The target was a DUF4364 domain-containing protein from Eubacteriales, possibly a single domain of a longer chain, and the starting binder was a 64-residue helical miniprotein.

Target: MTELFNTPFETSLRVLLTLRVFGEDMTLDKIAAADFITIYARDFGIAAYNLNGNNGFSFSEATSKRTLVGKALKQLVLNRLVTATQNRSGFTYEITAQGAQVCDELTSDYTEEYIALSQTVYKYLHGKSEIVILSEINKKAICGKEE

Starting binder: DALKLLLKFLEPYYIIFKKKEKGEKFSKEEEELYKRFMLFFPKGSKKIEKIFKELYKEFKEEEQ

Predicted starting complex, target first:
């Protein structure tokens, strides 16, 4: 079993919420980065707290989250909550109407906090290339091992 | 209907909720999974309870 807050069920729900908030086609890497930054928004300097606690993250955690996002996207596509589009450079993913309906039915305080943080992350990522975003995550994972 | 499909994807939560309904003890892992599930879904939701009853019934039918 992976870490409890990184289970496939949680990852599937967070990926769906990310796609709902961003409202655009997204690559797996961008989805994973957005979700990761949302969870650790304090560590990235864009919020007052980390959603799952103020522990720092590790490089190992950042790497395994990408794998979980890939598995989550596959299941969301199979259940028709997300649509995958194949491009020359790979796949992009977009939420379906059914996926949006599921998001609208998630009304817990935790879900509302995730959505609010995700909206802030959307603004934070504006104008940054995917390469820059991934580099920032890697830097913080290496330097912030104890912080 | 879309929520039921998502919750069916998220096994074994309908089994865990059945254990709680019966008053059975949770393992440490089951207790944490229950806590994490409750972060996303409101307590006392009749809609969630109905969905879990349906999923558990389907689970029992598949075992046959």

The target site was mostly helical. It combined hydrophobic residues, including F9, L13, L81, V102 and Y110, with polar ones such as E10, N79, E105 and S108. All structures and binding effects here were model predictions, and experiments might disagree with them.

Each trial mutated the best design so far, termed the parent, and was compared with it.

## Trial 1

L33P with L39F was expected to weaken binding greatly. Both lay in binder helix 2, where L39 had rested against target Y110 and hydrogen-bonded through its backbone to target S108. Binder L33 had no stable contact, but proline may have disrupted the helix. The mutant could not be placed reliably on the target.

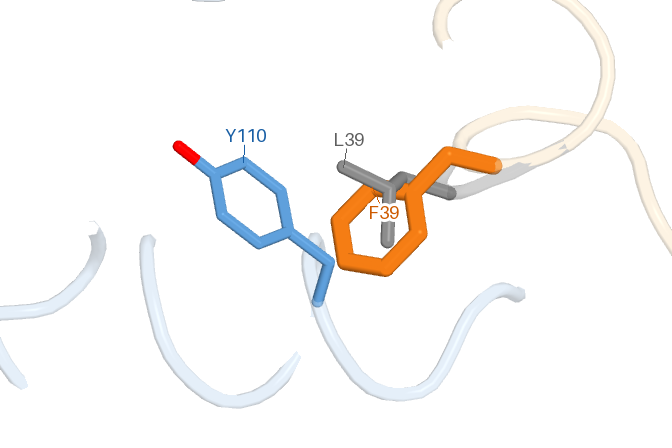
L39F near target Y110, with the old side chain gray, the new one orange and target residues blue. The close-ups each come from a single predicted structure, whose polar contacts are dashed; a bond that most other predictions lack is treated as absent in the text.

## Trial 2

The binding outlook for L39I with K47M was likely negative. Isoleucine put a β-branched side chain at the contact with target Y110, while methionine removed the helix 3 charge that had paired with target E105. The binding mode became uncertain, and either change could have been responsible.

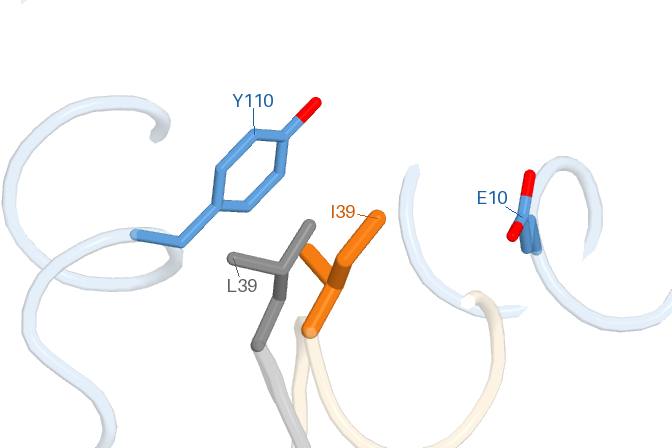
L39I near target E10 and Y110.

## Trial 3

With L39A and K47S introduced, predicted affinity fell sharply. Alanine offered target Y110 less hydrophobic surface, and serine could not form the salt bridge to target E105. Again no dependable complex emerged, and the starting design remained the parent.

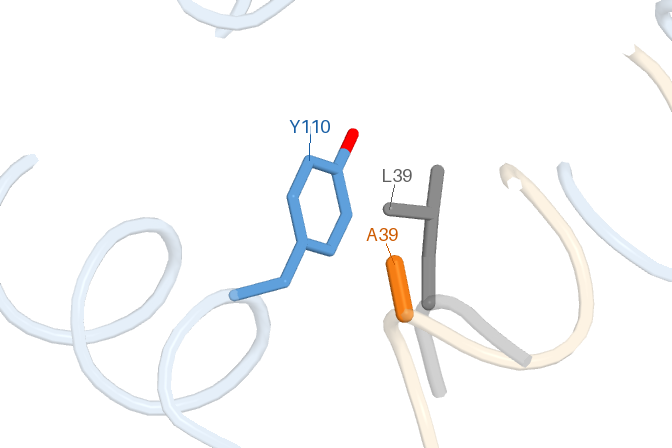
L39A near target Y110.

## Trial 4

D1S, K35R and K43P together were expected to improve binding. None of these positions held a stable target contact before or after. Binder F41, however, gained packing against target F9, perhaps because proline stiffened the loop they shared. All three mutations were carried forward.

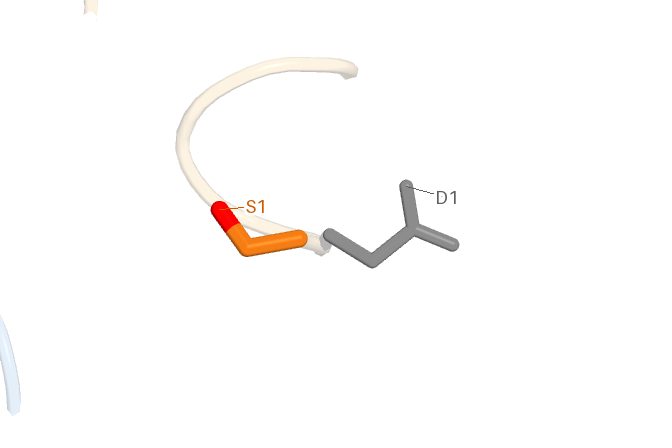
D1S, with no target residue close enough to be drawn.

## Trial 5

For L3A, L10I and E32S, the binding outlook was likely negative. Shortening binder L3 in helix 1 removed its packing against target E105. Binder I10 still met target F9, and position 32 remained out of contact. Binder A2 and L5 gained contacts, but R36 lost its hydrogen bonds to target N52 and Y110, suggesting a less favorable seating.

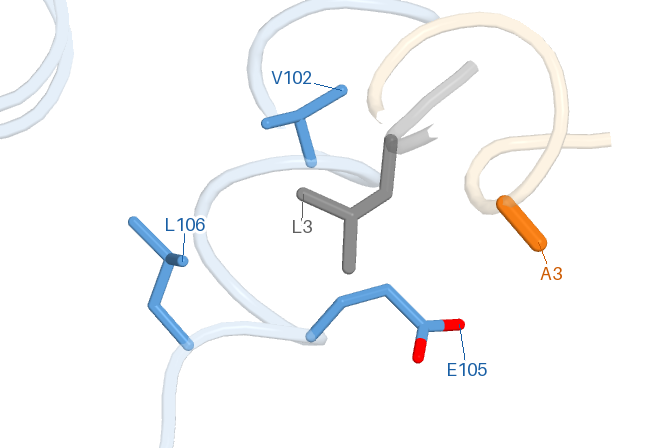
L3A near target V102, E105 and L106.

## Trial 6

With L6M and K8P introduced in helix 1, modelled affinity rose. Binder L6 had contacted target L13 and L81, whereas the more flexible methionine lay against target F9, L13 and V102. Binder K8 had no stable partner, but proline packed against target N79.

Binder S1 also gained a hydrogen bond to target E105, and A2 settled against target Q101 and V102. These gains apparently outweighed losses that included the binder K47 salt bridge. Both mutations were retained.

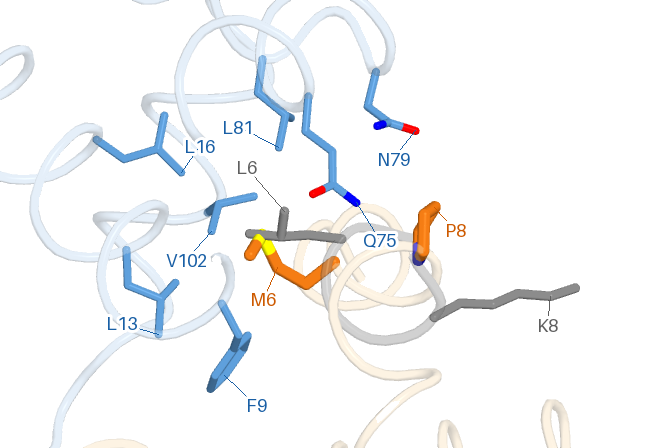
L6M and K8P near target F9, L13, N79, L81 and V102.

## Trial 7

M6F with F9H was predicted to weaken binding greatly. In helix 1, binder F9 had contacted target F9, S12, Q75, L76, N79 and L81; histidine reached only target F9. The new binder F6 took over target S12, L76 and L81 but left V102. Its bulk may have shifted the binder, since R36 again lost its hydrogen bonds to target N52 and Y110.

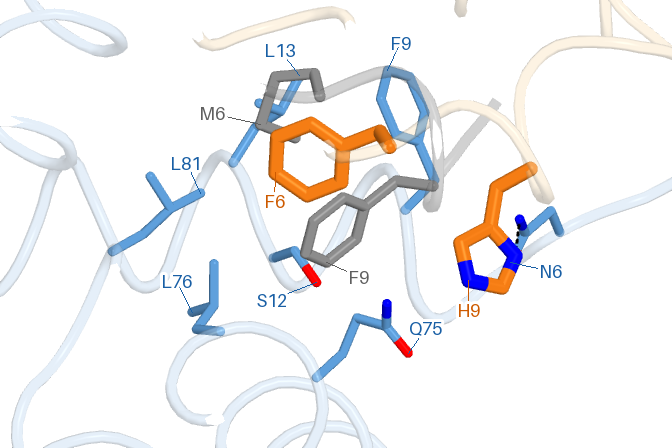
M6F and F9H near target F9, S12, L13, Q75, L76 and L81.

## Trial 8

The binding outlook for L5F with L39A was likely very negative. In helix 1, binder L5 had fitted against target L81, Q98 and V102, and the rigid ring lost V102. Binder A39 kept the contacts with target S108 and Y110, though with less surface to bury, and binder R36 lost its hydrogen bond to Y110. Poorer fit at either position could have contributed.

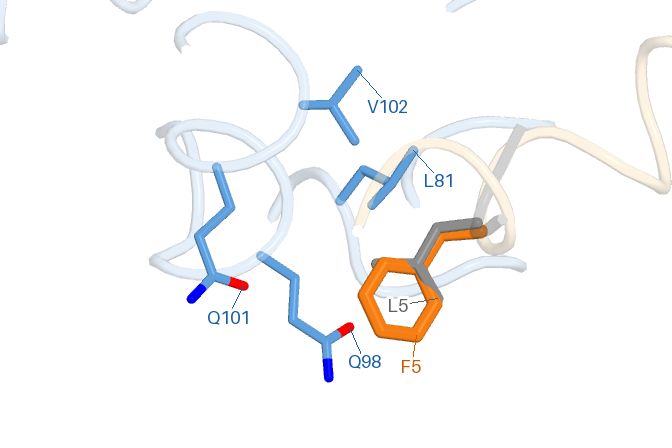
L5F near target L81, Q98, Q101 and V102.

## Trial 9

With L5V and F9V introduced, computed affinity fell steeply. Binder V5 retained only target L81, and binder V9 only target F9 and Q75. Valine is short and a relatively poor helix former, so the pair probably left the helix 1 face underpacked. Binder P8 also lost contact with target N79.

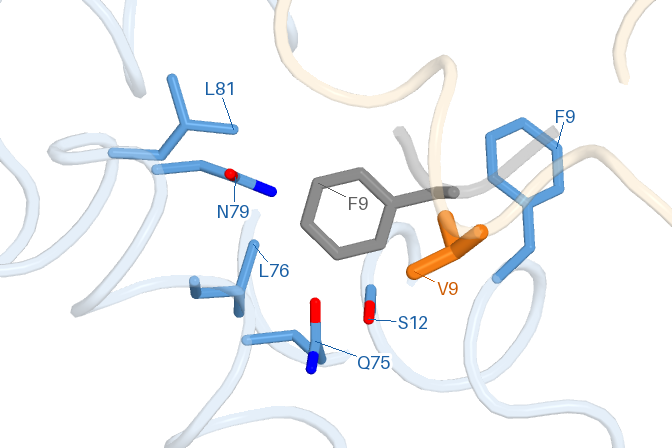
F9V near target F9, S12, Q75, L76, N79 and L81.

## Trial 10

M6A, F9N and F40M were expected to reduce binding severely. The first two shrank central side chains of helix 1, and the third removed the helix 2 ring that had lain against target E10, L13 and Y110. No reliable binding mode remained, plausibly because both helices lost packing at once.

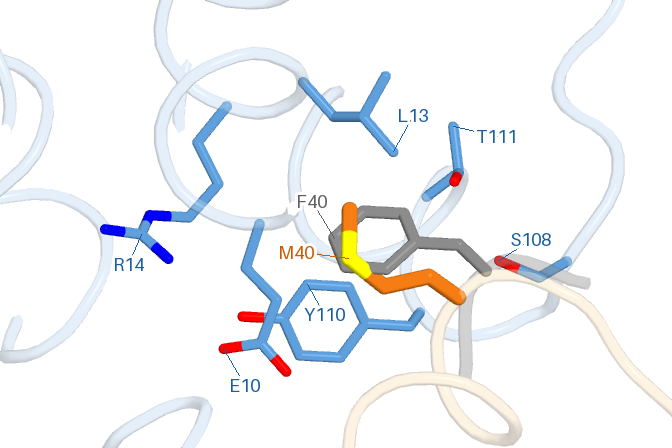
F40M near target E10, L13, R14, S108, Y110 and T111.

## Trial 11

M6N alone had a likely negative binding outlook. Asparagine abandoned target F9, L13 and V102 and instead hydrogen-bonded to target N79. Binder S1 and A2 also lost contacts with target E105, Q101 and V102. This single mutation suggested that new polar bonds could not replace hydrophobic packing at position 6.

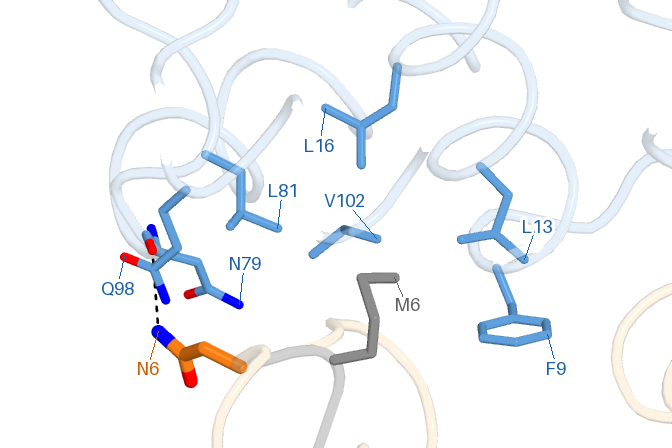
M6N near target F9, L13, N79, L81 and V102.

## Trial 12

With E29R introduced, predicted affinity held about steady. In helix 2, both glutamate and arginine leaned on target F5, so the contact appeared indifferent to charge. The parent was kept.

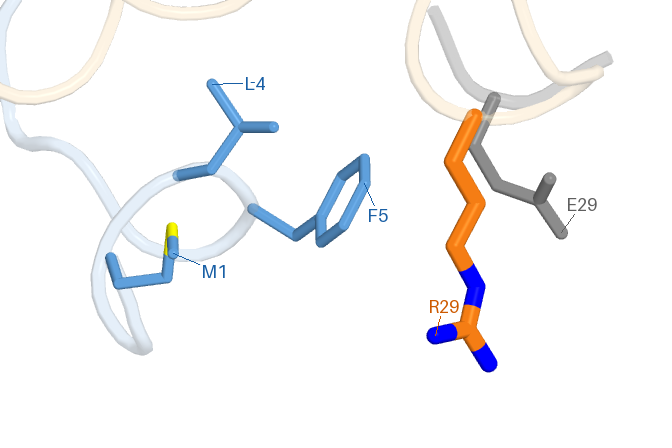
E29R near target M1, L4 and F5.

## Trial 13

S1T, L33N and F40V were expected to weaken binding greatly. Binder S1 had hydrogen-bonded to target E105, which threonine only grazed. Binder L33 had packed against target F5, whereas asparagine merely brushed target L4 and T7. Binder V40 contacted target F9, L13 and S108 but lost E10 and Y110, probably for lack of reach. The three effects could not be separated.

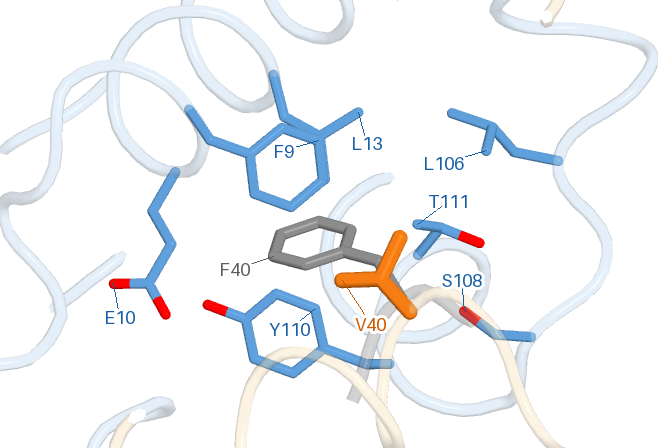
F40V near target F9, E10, L13, S108 and Y110.

## Trial 14

The binding outlook for E29K was likely neutral. Lysine exchanged the contact with target F5 for one with neighboring L4, again suggesting a tolerant, peripheral position. The parent was unchanged.

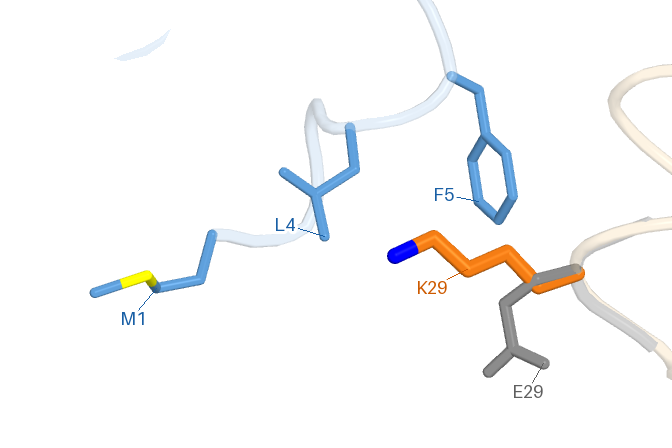
E29K near target M1, L4 and F5.

## Trial 15

With F9Q and E29H introduced, modelled affinity rose. Binder Q9 gave up target S12, L76 and L81, but kept packing against target F9 and Q75 and hydrogen-bonded to target N79. Binder M6 picked up target L81, while H29 made no stable contact.

Glutamine may have combined reach and hydrogen bonding in a way that histidine, valine and asparagine had not, although no position 9 mutation was tested alone. Both mutations were carried forward.

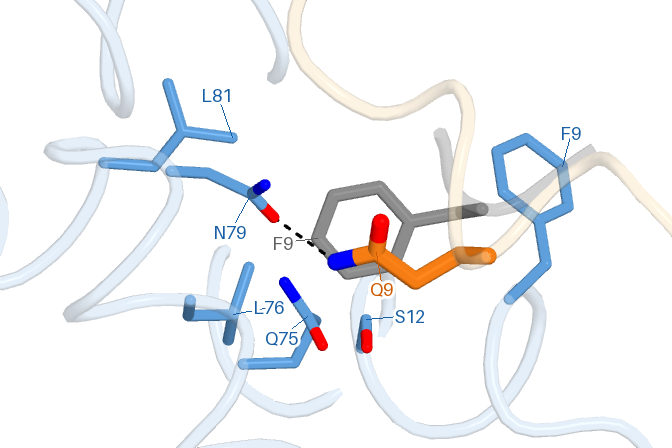
F9Q near target F9, S12, Q75, L76, N79 and L81.

## Trial 16

E11I was expected to improve binding. Neither side chain at this helix 1 position made a stable target contact. Binder L3 moved from target F9 back to E105 and binder E32 gained target F5, while binder F40 lost target L106 and T107. These shifts did not clearly explain the gain. The mutation was retained.

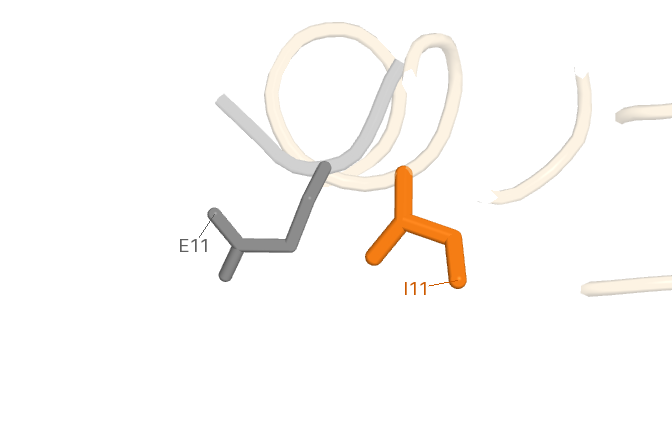
E11I, with no target residue close enough to be drawn.

## Final design and target preferences

The best design carried D1S, L6M, K8P, F9Q, E11I, E29H, K35R and K43P. It had a confidently modelled interface and was predicted to bind far better than the starting design.

Final binder: SALKLMLPQLIPYYIIFKKKEKGEKFSKHEEELYRRFMLFFPPGSKKIEKIFKELYKEFKEEEQ

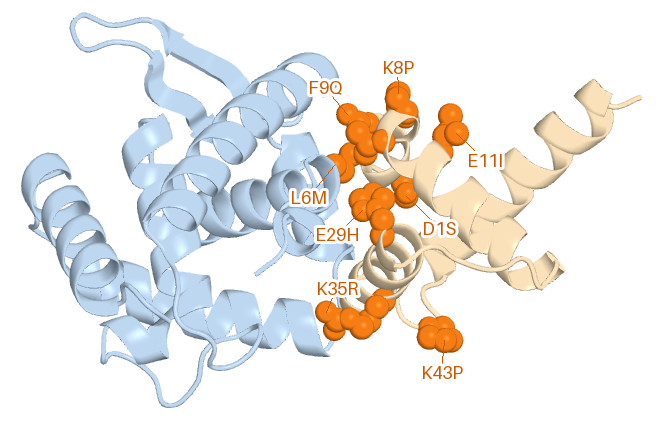
The whole final complex, with the target pale blue, the binder pale orange and side chains that differ from the start as orange spheres.

The predictions favored a hydrophobic core over target F9, L13 and L81, supplied by binder L5, M6, L10, Y13, F37, F40 and F41. Leucine was preferred at position 5, flexible methionine at 6 and an aromatic ring at 40. Binder L39 covered target Y110 while its backbone bonded to S108. Most of these preferences were inferred from combined mutations.

Around that core, the favored design placed polar partners: binder Q9 for target N79, R36 for target E10, N52 and Y110, and S1 and the nearby backbone for target E105. Binder position 29 tolerated either charge.

The predictions argued most directly against asparagine at binder position 6. They also disfavored designs with a bulky ring at 5 or 6, smaller side chains at 3, 5 or 40, proline at 33, or any of the tested replacements for L39.